The antibody in this case covers a largely helical surface on the F subunit of a vacuolar H+-transporting two-sector ATPase from Gammaproteobacteria. Basic side chains lie among prolines and leucines there, beside an acidic loop.

Target sequence: MSIPHYIGDADTAAALRLAGVQVYVPGEDEDAEALFQQRLAETDFLLLGTAFARRLPPQTLKAALQAGQPLVAVIPDVLGREDFIGESVRLRRELGWGSTT

Starting antibody Fv: VH: QVQLVESGGGVVKPGGSLRVSCVVSGFTFREYAMHWVRQAPGKGLEWVSSIYPDSSYINYAESVKGRFTISRDNAKNSLYLQMNSLRAEDTAVYYCARLDFEDGLTYWFDPWGQGTLVTVSS VL: QAVVTQPPSVSGAPGQRVIISCTGSGSDIGKDNDVHWYQQLPGTAPKLLIYGNNKRPSGVPDRFSGSKSGTSASLAITGLQAEDEADYYCQSDTSDNTYVFGGGTKLTVL

Every structure and outcome here is a computed prediction, not a measurement. Numbering runs sequentially along each chain; antibody residues are marked heavy or light, and all others are the target's.

## Design 1: Light 93

Light aspartate 93, which forms a salt bridge from CDR-L3 to Lys62, changes to asparagine. We would expect this variant to bind far more weakly than the starting design. The amide only grazes Pro58, and heavy Tyr107 also leaves Lys62. Loss of the charge is a likely cause, and the start remains the working design.

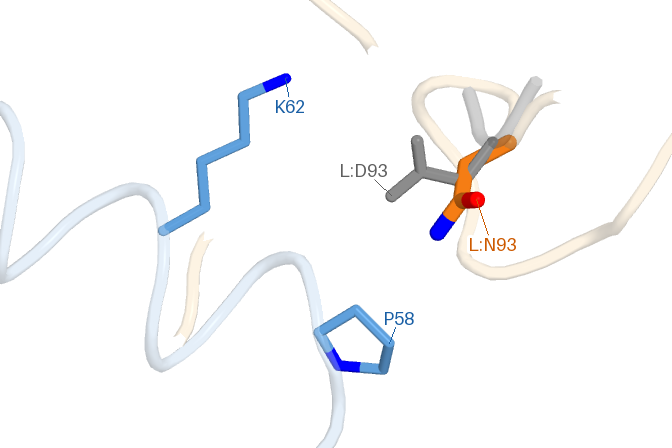
Light aspartate 93 to asparagine beside Pro58 and Lys62, with the old side chain gray, the new orange and target residues blue. Throughout, dashed lines are the polar contacts of just the one model drawn; only those that persist from model to model count as bonds in the text.

## Design 2: Heavy 57, light 32 and 97

Heavy tyrosine 57, resting on Pro57, changes to valine; light aspartate 32, brushing Lys62 and Gln66, to tyrosine; and light asparagine 97, hydrogen-bonded to the Gln59 backbone, to glutamate. The modeled interaction keeps about the strength of the working design, which stands. Heavy Val57 holds Pro57, light Tyr32 meets Gln66, and light Glu97 keeps the hydrogen bond while adding Pro57 and Pro58. Heavy Tyr52 loses Leu56 and Pro57, perhaps offsetting these gains.

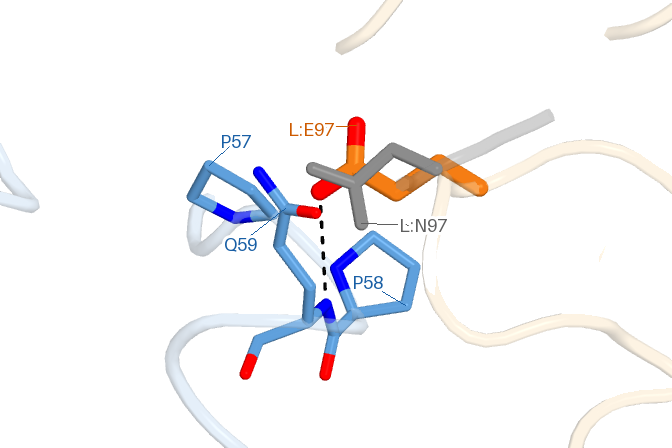
Light asparagine 97 to glutamate, with Pro57, Pro58 and Gln59.

## Design 3: Light 32

Light aspartate 32, in CDR-L1 at the fringe of Lys62 and Gln66, changes to methionine. The variant is predicted to be affinity-preserving and is not adopted. Methionine merely skims Gln66, suggesting a peripheral, tolerant position.

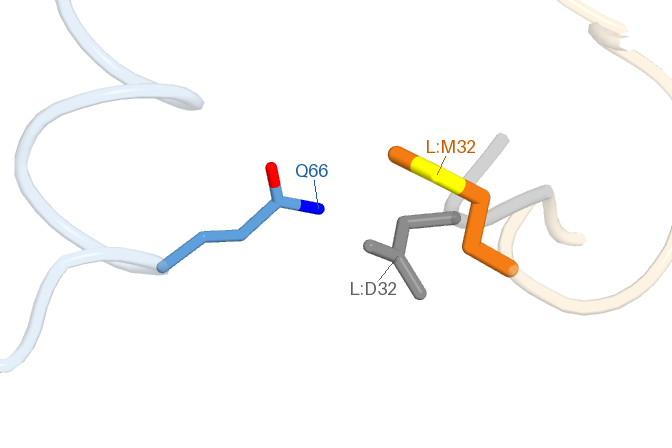
Light aspartate 32 to methionine, with Gln66.

## Design 4: Heavy 52

Heavy tyrosine 52, in CDR-H2 against Leu56, Pro57 and Pro58, changes to leucine. We would expect stronger binding, and this becomes the working design. Leucine retains Leu56 and Pro57, while heavy Pro53 gains Arg54. Lys62 gives up light Asp93 and heavy Tyr107 for a backbone hydrogen bond from heavy Leu105. The smaller side chain may let the interface settle differently.

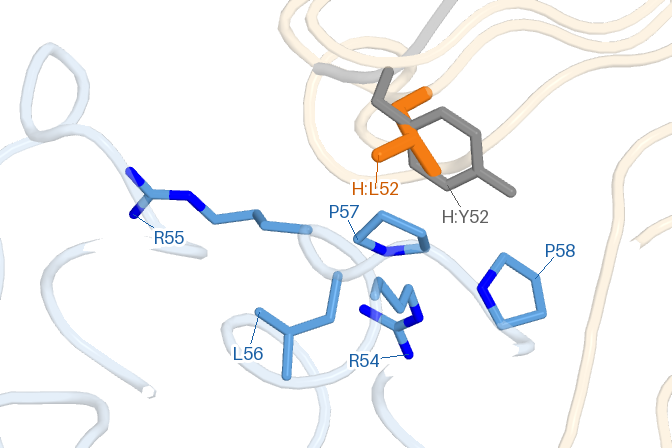
Heavy tyrosine 52 to leucine, with Arg54 through Pro58.

## Design 5: Heavy 101, light 93

Heavy phenylalanine 101, lying on Ala53 and Arg54, changes to leucine, and light aspartate 93, now barely reaching Lys62, to glutamate. The computed interaction loses strength against the working design. Light Glu93 restores the salt bridge, but heavy Leu101 loses Ala53. Reduced packing may outweigh the ion pair, though neither change is isolated.

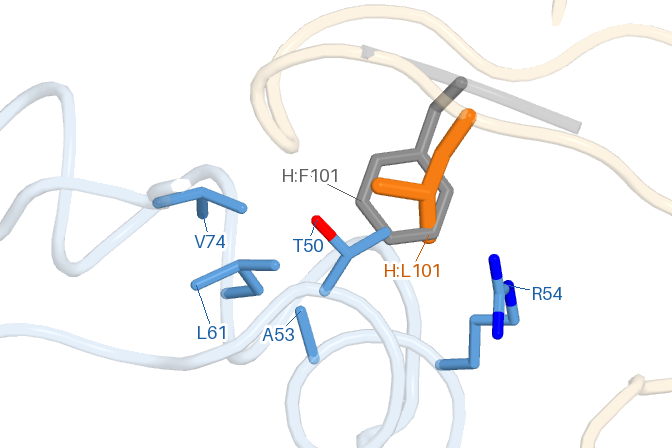
Heavy phenylalanine 101 to leucine, with Thr50, Ala53 and Arg54.

## Design 6: Methionine at heavy 101

Heavy phenylalanine 101, the CDR-H3 contact for Ala53 and Arg54, changes to methionine. The prediction is affinity-preserving, and phenylalanine stays. Methionine covers both residues and Thr50, so a flexible nonpolar chain can apparently replace the ring.

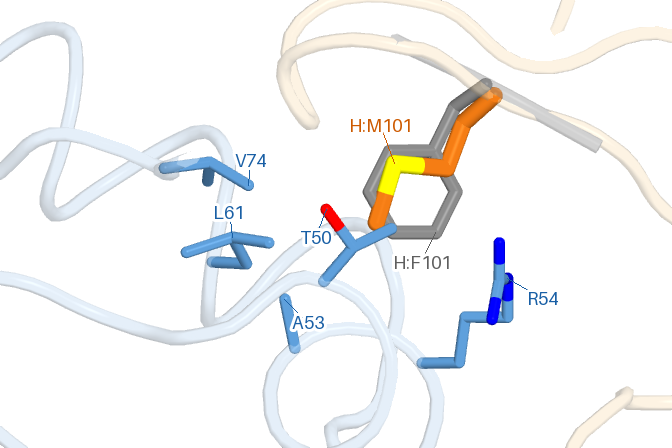
Heavy phenylalanine 101 to methionine, with Thr50, Ala53 and Arg54.

## Design 7: Tyrosine at heavy 101

Heavy phenylalanine 101, still against Ala53 and Arg54, changes to tyrosine. We would expect weaker binding than the working design's. Tyrosine hydrogen-bonds to the Thr50 backbone and meets Arg54 and Val74 but, like leucine, loses Ala53. Nonpolar cover of that alanine may matter more than an added hydrogen bond.

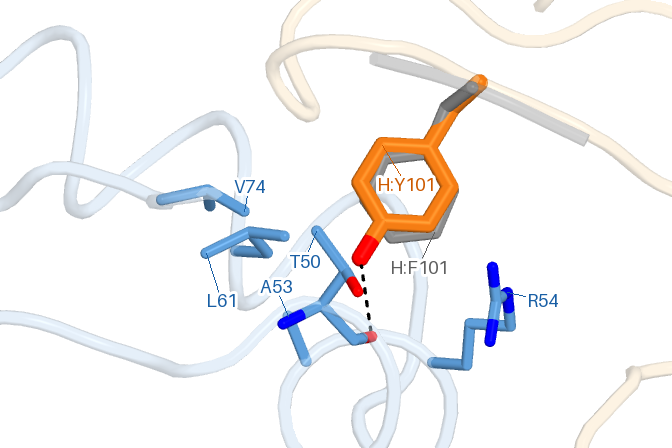
Heavy phenylalanine 101 to tyrosine, with Thr50, Ala53, Arg54 and Val74.

## Design 8: Heavy 32

Heavy tyrosine 32 in CDR-H1, which lies against Arg54 and hydrogen-bonds to it, changes to leucine. The modeled interaction loses a great deal of strength. Leucine finds no lasting contact, the antibody shifts, and Arg54 trades its salt bridge with heavy Glu31 for one with heavy Asp100. The tyrosine probably helps anchor the pose.

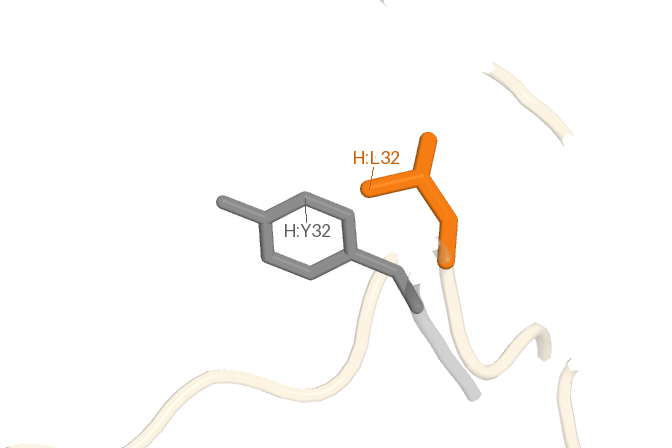
Heavy tyrosine 32 to leucine, with the old binder laid onto the new pose and no target residue close enough to draw.

## Design 9: Heavy 52 and 107

Heavy leucine 52, on Leu56 and Pro57, changes to isoleucine, and heavy tyrosine 107, on Pro58, to alanine. The pair is predicted to be strongly affinity-lowering. No reliable pose emerges, so contacts cannot explain the result, although both changes plausibly disturb the fit around the prolines.

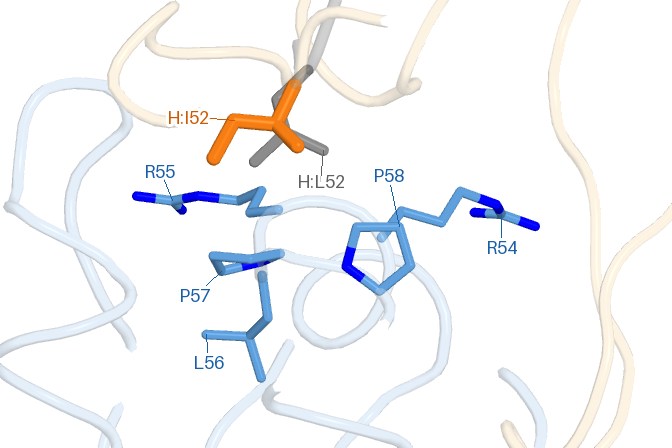
Heavy leucine 52 to isoleucine, with Arg54 through Pro58.

## Design 10: Heavy 103

Heavy aspartate 103, in slight contact with Leu65 and Val74, changes to phenylalanine. We would expect far weaker binding than the working design's. The ring settles on Val74 and Pro76, contacts that do not account for the loss. CDR-H3 may need a small or charged residue here.

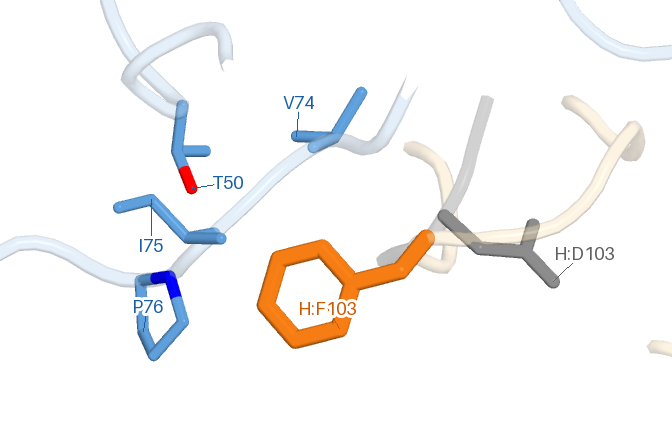
Heavy aspartate 103 to phenylalanine, with Thr50, Val74, Ile75 and Pro76.

## Design 11: Heavy 105

Heavy leucine 105, which rests on Leu65 and makes a backbone hydrogen bond to Lys62, changes to glutamate. The computed interaction keeps roughly its strength, and leucine stays. Both contacts fade, but light Asp93 regains its salt bridge to Lys62, possibly in compensation.

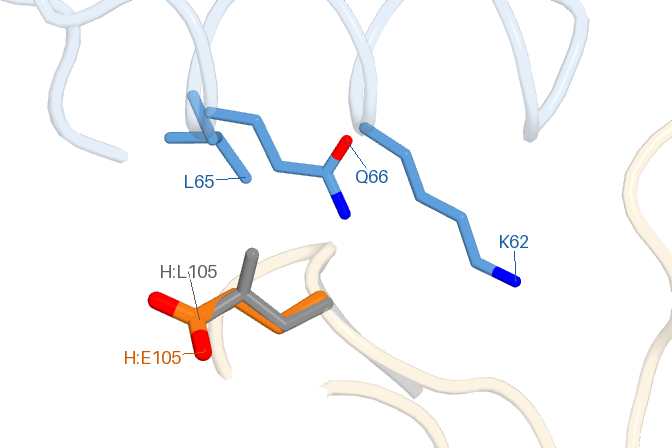
Heavy leucine 105 to glutamate, with Lys62, Leu65 and Gln66.

## Design 12: Heavy 31 and 32

Heavy glutamate 31, salt-bridged to Arg54, changes to leucine, and heavy tyrosine 32, on the same arginine, to glutamine. The variant is predicted to be affinity-lowering. Heavy Leu31 finds Leu79, while heavy Gln32 keeps a hydrogen bond to Arg54 without the ring's packing. A looser hold on Arg54 is the likely joint cost.

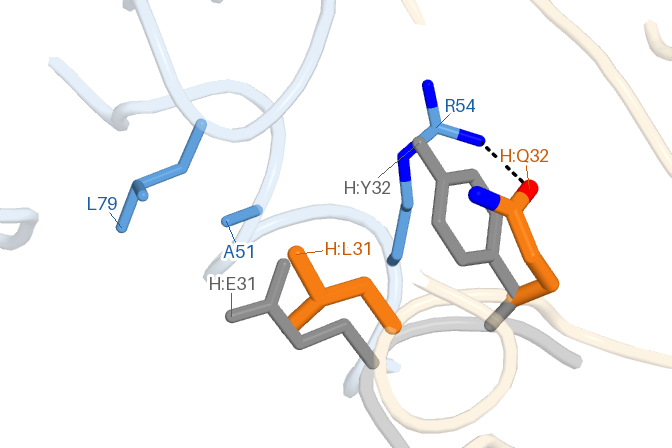
Heavy tyrosine 32 to glutamine and heavy glutamate 31 to leucine, with Ala51, Arg54 and Leu79.

## Design 13: Heavy 31, light 96

Heavy glutamate 31, paired with Arg54, changes to glutamine, and light aspartate 96, which has no steady partner, to serine. We would expect binding on par with the working design, which stands. Heavy Gln31 only brushes Arg54, as light Ser96 does Gln59. This salt bridge seems dispensable, which points toward the tyrosine as the costlier loss in design 12.

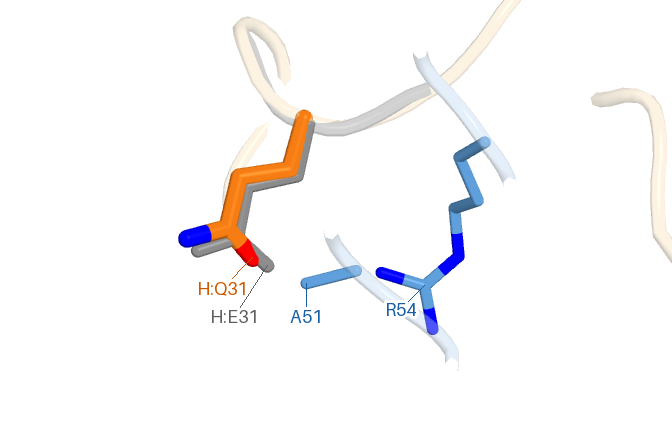
Heavy glutamate 31 to glutamine, with Ala51 and Arg54.

## Design 14: Heavy 52 and 56, light 99

Heavy leucine 52, on Leu56 and Pro57, reverts to tyrosine; heavy serine 56, without steady contact, changes to histidine; and light tyrosine 99, grazing Pro58, to tryptophan. The modeled interaction gains strength, and all three enter the working design. Heavy Tyr52 and light Trp99 both reach Pro58, heavy His56 meets Asp31, and heavy Asp54 gains Asp29 and Glu30. Broader coverage probably helps. Since leucine earlier outperformed tyrosine at heavy 52, the gain may depend on the other two changes.

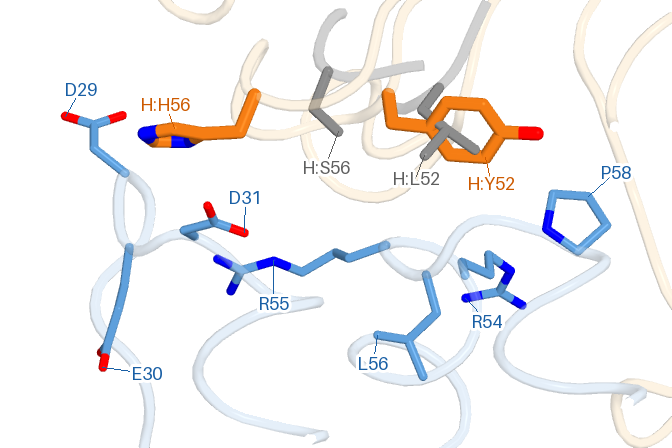
Heavy leucine 52 to tyrosine and heavy serine 56 to histidine, with Asp29 through Asp31, Arg54 through Leu56, and Pro58.

## Design 15: Heavy 30 and 104

Heavy arginine 30, salt-bridged to Glu28, changes to tyrosine, and heavy glycine 104, skimming Leu61, Lys62 and Leu65, to isoleucine. The prediction is strongly affinity-lowering. Heavy Ile104 contacts Leu61 and Val74, but the salt bridges to Glu28 and Lys62 vanish, and heavy Asp54 nears the like-charged Asp31. Lost charge pairing, added bulk or both may be responsible.

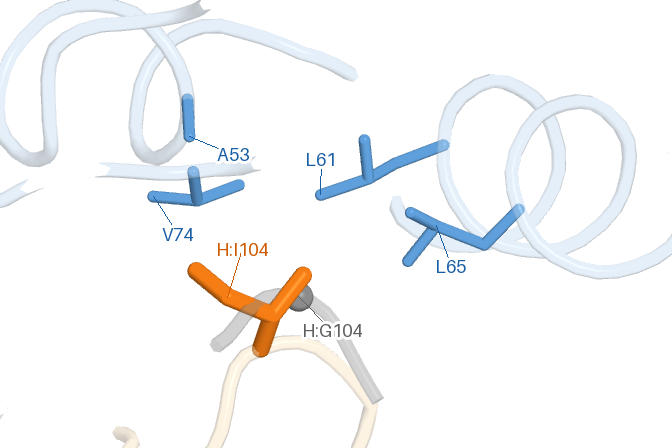
Heavy glycine 104 to isoleucine, with Ala53, Leu61, Leu65 and Val74.

## Design 16: Heavy 99, light 28

Heavy leucine 99, at the edge of Pro58, changes to glutamate, and light aspartate 28, without steady contact, to asparagine. We would expect stronger binding than the working design's, and both are kept. Neither new residue gains a contact, so the effect is probably indirect. Heavy Asp100 pairs with Arg54, replacing the polar bonds from heavy Glu31 and heavy Tyr32. Heavy Asp103 meets Val74, light Thr94 makes a backbone hydrogen bond to Lys62, and heavy Leu105 leaves Leu65.

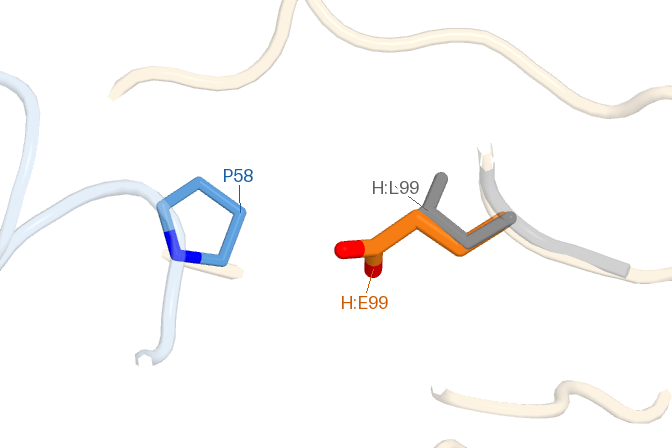
Heavy leucine 99 to glutamate, with Pro58.

## What the target wants

Design 16 is the best overall and is predicted to bind far more strongly than the start. It differs by heavy His56, heavy Glu99, light Asn28 and light Trp99.

Final sequence: VH: QVQLVESGGGVVKPGGSLRVSCVVSGFTFREYAMHWVRQAPGKGLEWVSSIYPDSHYINYAESVKGRFTISRDNAKNSLYLQMNSLRAEDTAVYYCAREDFEDGLTYWFDPWGQGTLVTVSS VL: QAVVTQPPSVSGAPGQRVIISCTGSGSNIGKDNDVHWYQQLPGTAPKLLIYGNNKRPSGVPDRFSGSKSGTSASLAITGLQAEDEADYYCQSDTSDNTWVFGGGTKLTVL

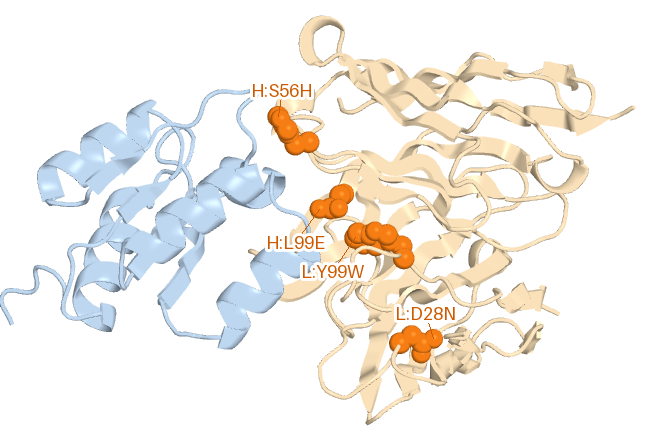
The final complex, with the target pale blue, the binder pale orange and side chains that differ from the start as orange spheres.

The predictions favor large nonpolar side chains around Pro57 and Pro58, supplied here by heavy Tyr52, heavy Tyr57, heavy Tyr107 and light Trp99. Along Ala53 and Arg54 they favor tyrosine at heavy 32 and phenylalanine or methionine at heavy 101.

Complementary charges surround this core in the favored model: heavy Arg30 meets Glu28, heavy Asp54 meets Arg55, heavy Asp100 meets Arg54, and light Asp93 meets Lys62. Heavy His56 extends onto the acidic loop. Individual salt bridges come and go, however, and heavy 31, heavy 105 and light 32 tolerate a change of charge.

The predictions disfavor asparagine at light 93, leucine at heavy 32, tyrosine at heavy 101 and phenylalanine at heavy 103. Less certainly, they warn against trimming heavy 107 or enlarging heavy 104. Every design that puts a new bulky side chain against Val74 is predicted to bind more weakly, so an added contact alone is a poor guide on this surface.